Researcher: The target is a heavy-metal-associated domain-containing protein from a Peptococcaceae bacterium.

Target sequence: MSWYFQNKNQIDSALLIITNMSTKEDFLKIKNEFMSVEGIKDVKYYPSKRIQVLYDNGKITLQHLTMILDKTGYKYVKRACRNCMK

Starting nanobody, numbered sequentially rather than by an antibody scheme: QVKLQQSGGGLVQPGGSLRLSCAASESISSSYYAGWYRQAPGNQRELVATISRIGNANYADSVKGRFTISRDNAKNTVYLQMNNLEPGDTAVYYCNLLRLRPRPPPPEYWGQGTQVTVSS

A model of the two together, with the target as the first chain:
């Protein structure tokens, strides 16, 4: 098994504005959904309806994140940021 | 690869109930999001209900409290229980599976559609 060579890709992040996330319960629902997905490492809350999703870009793409949100009924305006972890 | 066979539906009076079924040709495990969509004539297809890989259900506002999505993994079947039906629920209903896996694009499968008509 050569997983070392398959997983040299970076941990990427995406900053998403979730326009209908209005409560802490909304955030927890979104976080629970993402954290169930292999390759998603963390989901962080930021003020003004923002979340940051940290993911392994060898397993997960930004398109996967948006498809998951589409299935959960949350609306978003996406911004991708590879170095948003500063 | 996955074939979805829908059943149920039909004509019902306002206030009535229907149960839609969507049988998959292979195991629908915790790797799949499942959902129901509907399309009335002249409208775009809209989300009705989804059930996530971990069992969380989500509903369009127009059906909350009246519709219930569920799945039976042993029967490879997704259900939509529709109660207190209204004429505005008249549409063709489609079941949908999304298999989430690392390789994009994730496979998405659609049923053939079943007509639901709510009329007196």

Modeller: None of these binders has been made or tested, so every structure and outcome is a prediction.

Researcher: Is the binder's Pro102 to Val positive, negative or null for affinity?

Modeller: Null, by the prediction. Proline and valine at this CDR3 position both only graze the target's Lys59 and His64, so there seems little to gain or lose. The starting design remains the baseline.

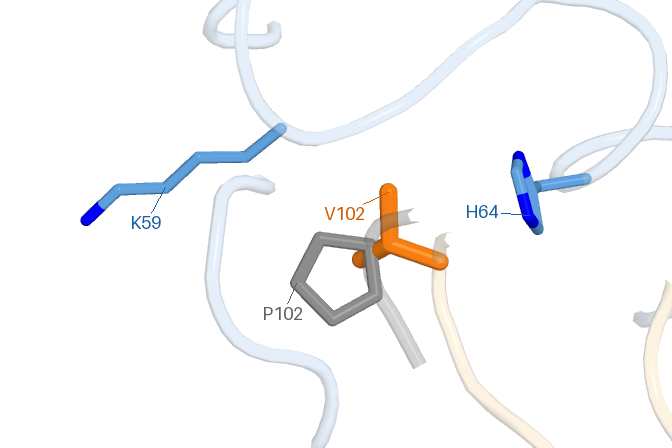
Pro102 to Val near the target's Lys59 and His64, with the old side chain gray, the new one orange and target residues blue. Only one of the repeated predictions is pictured each time, with dashes for its possible hydrogen bonds; a bond that most other predictions lack is treated as absent in the text.

Researcher: Where does the binder's Asn96 to Ile stand against the baseline?

Modeller: Far behind in predicted binding. Asn96, in CDR3, hydrogen-bonds to the target's Lys71, and the mutant has no reliable bound structure. Isoleucine's side chain cannot accept a hydrogen bond, which may leave the lysine short of a polar partner.

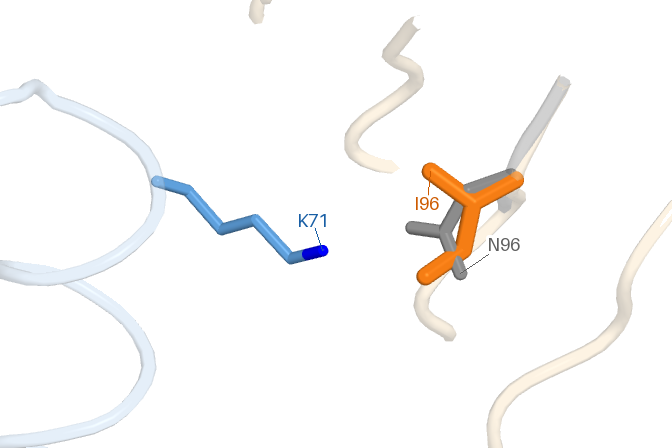
Asn96 to Ile, overlaid on the earlier design's pose, with the target's Lys71.

Researcher: Is Asn58 to Tyr, in the binder's CDR2, an improvement or a regression?

Modeller: A large predicted improvement. Asparagine touches the target's Thr72 and hydrogen-bonds to its backbone. Tyrosine gives up that bond but lies against both Thr72 and Glu33, and hydrogen-bonds to the glutamate. Its broad ring probably covers this surface better. This mutant becomes the baseline.

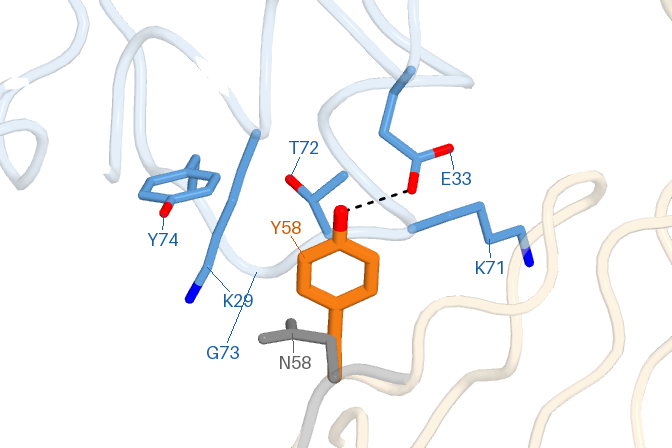
Asn58 to Tyr, with target residues including Lys29, Glu33 and Thr72.

Researcher: Does binding get better or worse with the binder's Thr50 to Asp?

Modeller: Much worse, the predictions say. This CDR2 threonine rests against the target's Lys71 and hydrogen-bonds to its backbone, whereas the mutant cannot be placed with confidence. A negative charge near lysine sounds attractive, but aspartate probably cannot stand in for threonine's hydroxyl and methyl group.

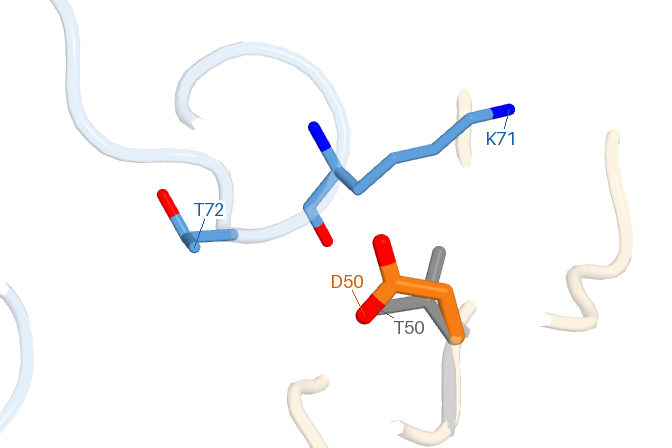
Thr50 to Asp, overlaid on the earlier design's pose, with the target's Lys71 and Thr72.

Researcher: With Ile54 to Arg and Pro106 to Phe together, does the binder attach better than before?

Modeller: No, it is predicted to attach far less well. In the baseline, Ile54 in CDR2 sits against the target's Asn32 and Glu33, and Pro106 in CDR3 against its Met67. No dependable complex emerges for the mutant. Both new side chains are larger and might crowd the interface, but their effects cannot be separated.

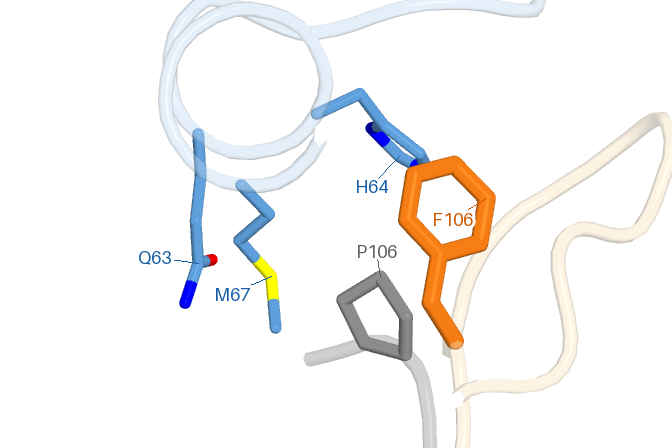
Pro106 to Phe, overlaid on the earlier design's pose, with the target's Gln63, His64 and Met67.

Researcher: Would the binder's Leu100 to Tyr tighten or loosen its grip?

Modeller: Loosen it greatly, as modelled. This CDR3 leucine nestles against the target's Val37 and Ile68, a hydrophobic patch well suited to it. The mutant's binding position is uncertain, and tyrosine may be too long or too polar for the spot.

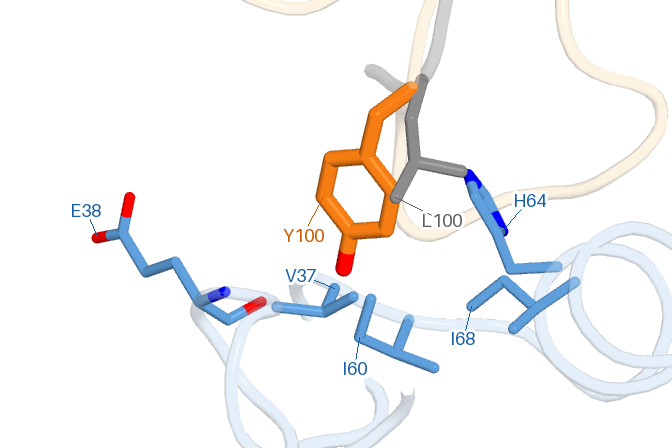
Leu100 to Tyr, overlaid on the earlier design's pose, with target residues including Val37, His64 and Ile68.

Researcher: How do you rate the binder's Thr50 to Gln for affinity?

Modeller: Strongly negative, by the prediction. No trustworthy arrangement replaces the one in which threonine meets the target's Lys71 and its backbone. Glutamine can donate hydrogen bonds, but it is longer, which suggests that the polar group must also sit at the right distance.

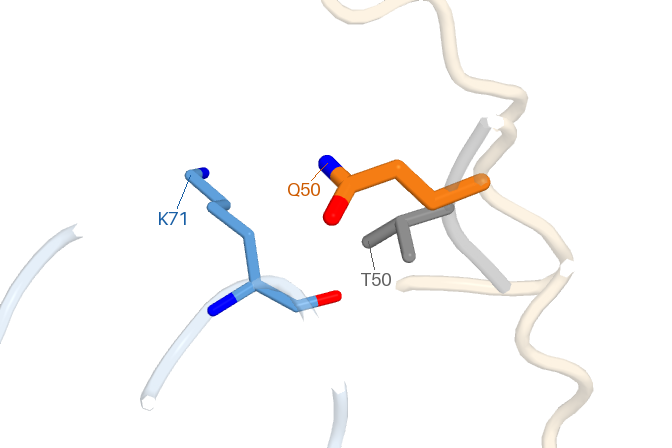
Thr50 to Gln, with the target's Lys71.

Researcher: Where does the binder's Ser52 to Lys fall relative to the baseline?

Modeller: Far behind, computationally. Ser52, in CDR2, hydrogen-bonds to the target's Glu33, and the mutant finds no convincing way to bind. Lysine could in principle pair with glutamate, but it is probably too long for a place where serine already reaches.

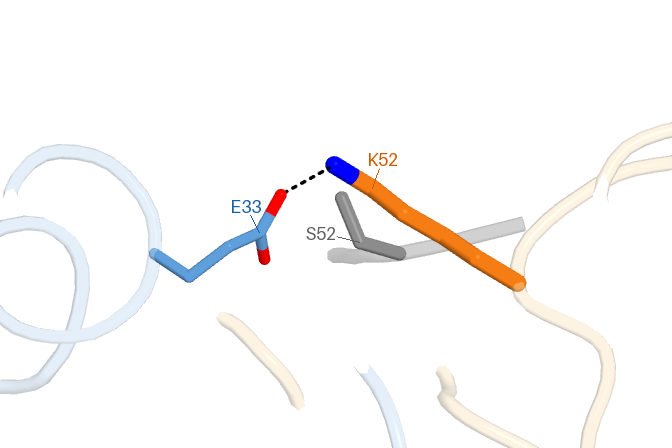
Ser52 to Lys, with the target's Glu33.

Researcher: Does the binder's Glu108 to Gly count as an improvement or a regression?

Modeller: A large predicted regression. This CDR3 glutamate forms a salt bridge with the target's Lys71, and with glycine the complex cannot be modelled reliably. Losing the charge partner is the likely cause, though a floppier loop could contribute.

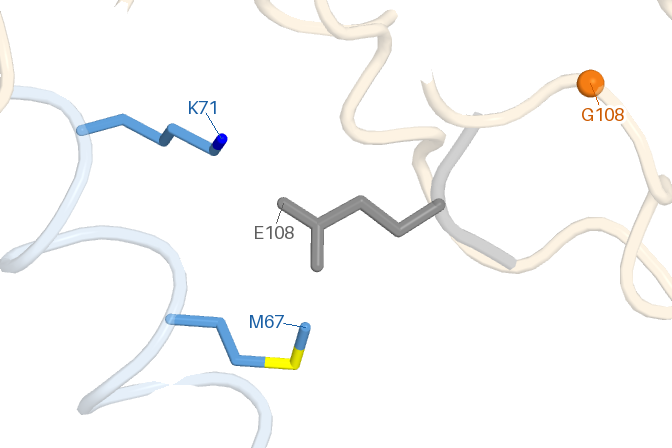
Glu108 to Gly, overlaid on the earlier design's pose, with the target's Met67 and Lys71.

Researcher: Is binding better or worse with Tyr32 to Gln in the binder's CDR1?

Modeller: Predicted to be better. Tyrosine makes no lasting contact, while glutamine hydrogen-bonds to the target's Ser36 and touches Val37. Next door, the binder's Tyr33 gains a hydrogen bond to the target's Glu33 and contact with Glu33 and Thr72, although the binder's Arg53 loses its bond to the Ser36 side chain. The benefit may come partly from this resettling. This is the new baseline.

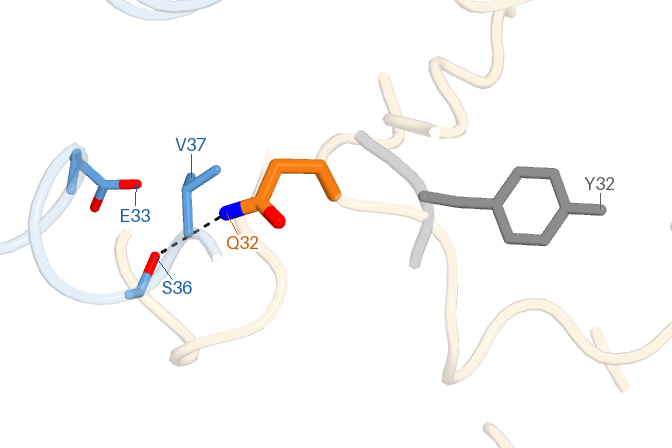
Tyr32 to Gln, with the target's Glu33, Ser36 and Val37.

Researcher: After Thr50 to Ile, does the binder hold the target better?

Modeller: No, far less well in the prediction. Isoleucine is branched like threonine and still leans on the target's Lys71, but the hydrogen bond to that residue's backbone disappears. Taken with aspartate and glutamine, this suggests that the position needs a small side chain bearing a hydroxyl.

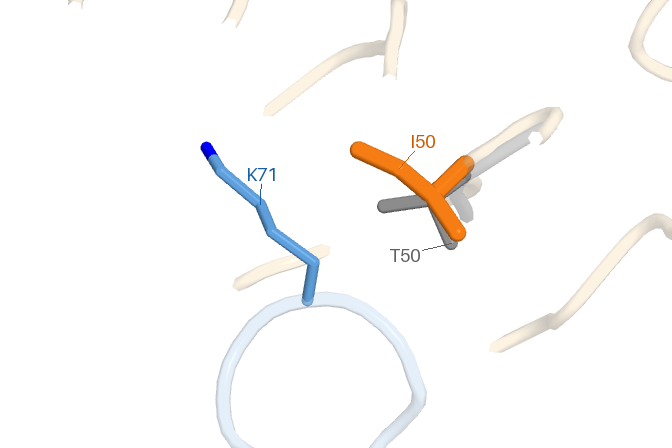
Thr50 to Ile, with the target's Lys71.

Researcher: Would Arg103 to Gly with Pro107 to Val, both in the binder's CDR3, tighten or loosen the grip?

Modeller: They are expected to tighten it. Neither original residue has a steady hold on the target, nor does the valine, but Gly103 forms a backbone-to-backbone hydrogen bond with the target's Lys59. The binder's Pro102 now meets the target's Glu38, Pro104 hydrogen-bonds through its backbone to the target's His64, and Pro106 reaches the target's Gln63. The loop may be freer to settle, though neither replacement can be credited alone. Both enter the baseline.

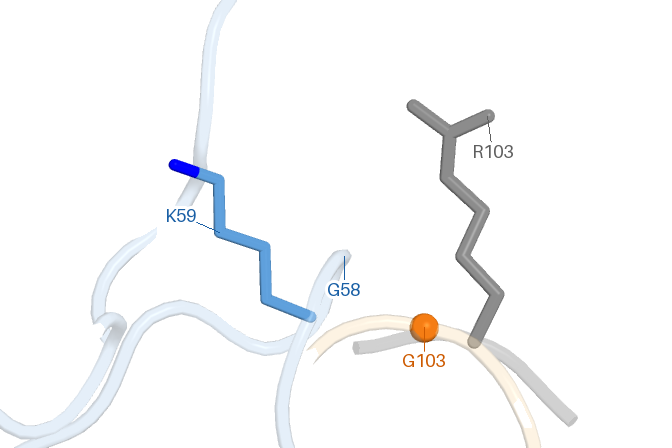
Arg103 to Gly, with the target's Gly58 and Lys59.

Researcher: Is the binder's Ala57 to Leu positive, negative or null?

Modeller: Null for predicted affinity. This CDR2 alanine has no stable contact, whereas leucine's backbone hydrogen-bonds to the target's Lys29. The binder's Asn56 also settles against the target's Lys29 and Glu33, and its Leu47 against the target's Lys71. However, the binder's Tyr58 loses hold of Glu33, so gains and losses may cancel. The replacement is not kept.

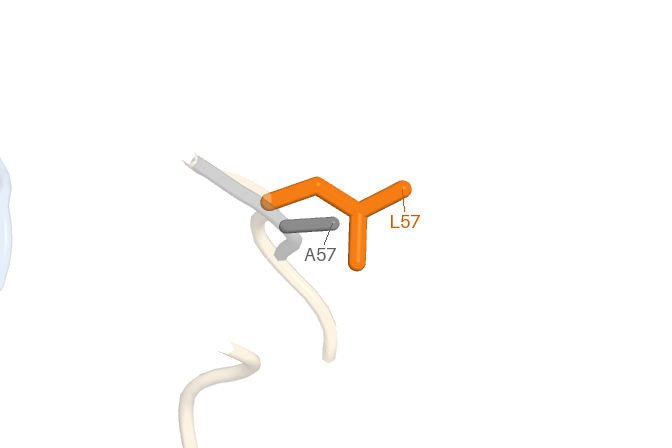
Ala57 to Leu, with no target residue close enough to be drawn.

Researcher: How does the binder's Tyr58 to Phe compare with the baseline?

Modeller: About level in predicted binding. Phenylalanine loses the hydrogen bond to the target's Glu33, yet still covers Glu33 and Thr72 and adds Lys29. The binder's Leu47 also meets the target's Lys71. The ring therefore seems to matter more than the hydroxyl. Tyrosine stays.

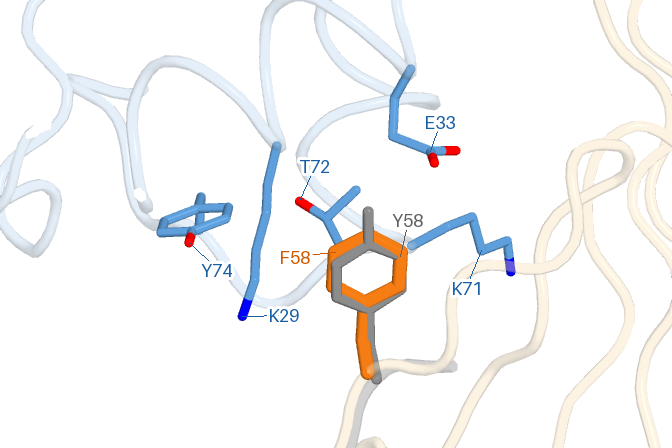
Tyr58 to Phe, with target residues including Lys29, Glu33 and Thr72.

Researcher: Is Asn56 to Gly, in the binder's CDR2, an improvement or a regression?

Modeller: Neither; it is predicted to perform on par. Asparagine hydrogen-bonds to the target's Glu33, which glycine only brushes, and the binder's Gln32 picks up contact with the target's Val37. Glu33 has other partners, which may make this bond dispensable. The baseline is unchanged.

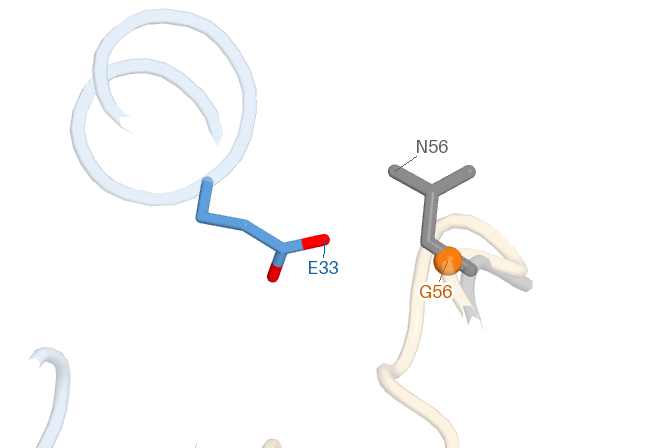
Asn56 to Gly, with the target's Glu33.

Researcher: Does affinity rise or fall with the binder's Tyr33 to Trp?

Modeller: Neither, as computed. In this CDR1 position, tryptophan keeps contact with the target's Glu33, Lys71 and Thr72, but loses Ile68 and the hydrogen bond to Glu33. The target's Ser36 loses the binder's Gln32 and Ile54 while regaining a bond from Arg53, and the binder's Leu47 touches the target's Lys71. Either aromatic side chain apparently serves, and tyrosine is retained.

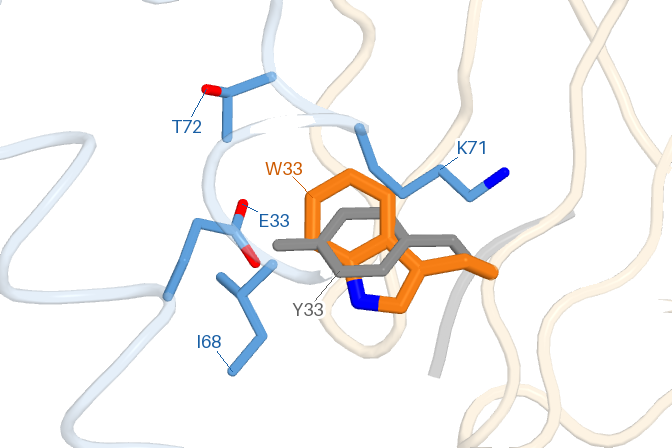
Tyr33 to Trp, with the target's Glu33, Ile68, Lys71 and Thr72.

Researcher: Does the binder attach better after Tyr58 to Asn?

Modeller: No, it is predicted to attach less well. The restored asparagine touches the target's Thr72 and hydrogen-bonds to the backbone of Lys71, but leaves Glu33. The binder's Gln32 gains the target's Val37, while its Pro104 loses the bond to the target's His64. This again points to the value of a ring at position 58.

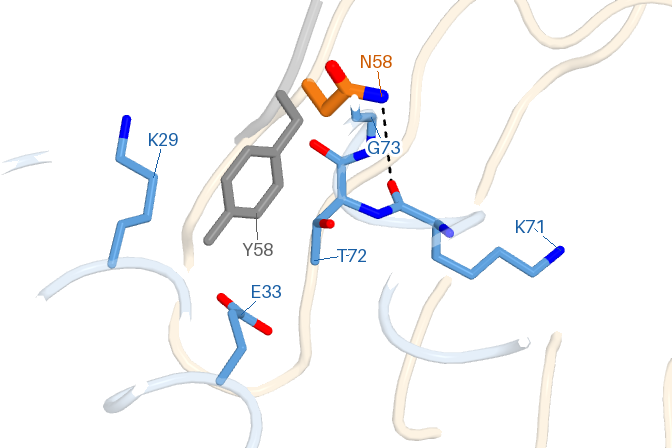
Tyr58 to Asn, with target residues including Glu33, Lys71 and Thr72.

Researcher: Would the binder's Ser52 to Asn with Tyr58 to Gly tighten or loosen its hold?

Modeller: Loosen it sharply, the predictions indicate. Asn52 keeps the hydrogen bond to the target's Glu33, but Gly58 offers no lasting contact. The binder's Tyr33, Arg53 and Ile54 also lose the target's Thr72, Ser36 backbone and Asn32, respectively, though its Leu47 gains the target's Lys71. Losing the ring is a plausible cause, but Asn52 may share responsibility.

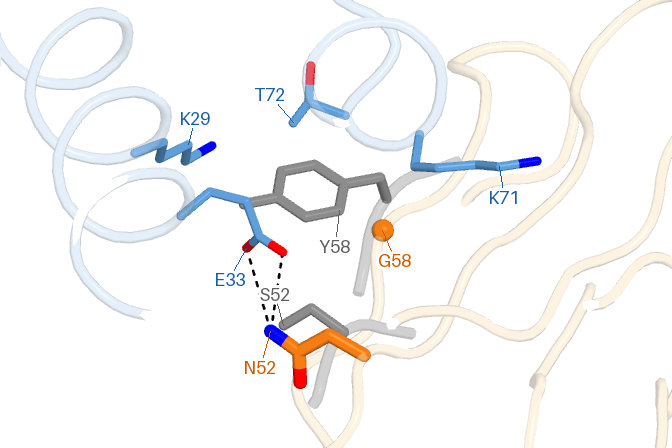
Ser52 to Asn and Tyr58 to Gly, with the target's Lys29, Glu33, Lys71 and Thr72.

Researcher: Which design is best overall?

Modeller: The one carrying Tyr32 to Gln, Asn58 to Tyr, Arg103 to Gly and Pro107 to Val. It is predicted to bind far better than the start, with a confidently modelled interface.

Final sequence: QVKLQQSGGGLVQPGGSLRLSCAASESISSSQYAGWYRQAPGNQRELVATISRIGNAYYADSVKGRFTISRDNAKNTVYLQMNNLEPGDTAVYYCNLLRLRPGPPPVEYWGQGTQVTVSS

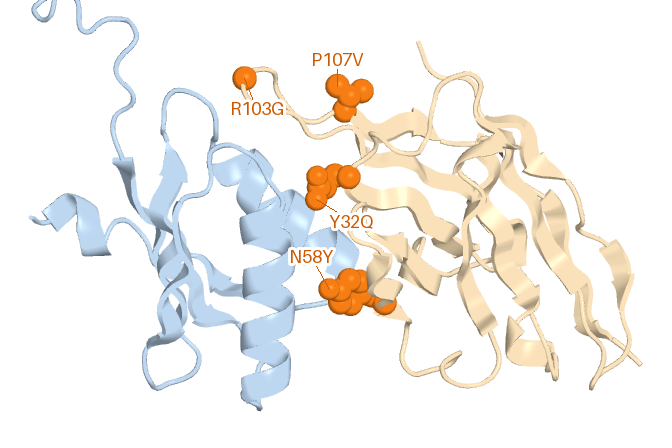
The final complex, with the target pale blue, the binder pale orange and side chains that differ from the start as orange spheres.

Researcher: What does this target want from a binder?

Modeller: The predictions favor surrounding the target's Lys71 with well-placed partners from the binder: an acid at 108, an amide at 96 and threonine at 50, alongside the framework's Tyr37 and CDR3's Leu98.

Around the target's Glu33 and Thr72, they favor aromatic rings at binder positions 33 and 58, where hydroxyls seem optional, and a small polar residue at 52. The binder's Asn56 appears expendable. Glutamine at binder position 32 suits the target's Ser36, and leucine at 100 suits its hydrophobic Val37 and Ile68. Gly103 and Val107, as a pair, appear to help CDR3 lie along the target's Lys59, Gln63 and His64.

The predictions argue against removing the binder's polar groups at 50, 96 or 108, dropping the ring at 58, or adding bulk at 50, 52 or 100. They also disfavor Arg54 combined with Phe106. An opposite charge near the target's Lys71 or Glu33 does not appear to help unless the side chain also fits.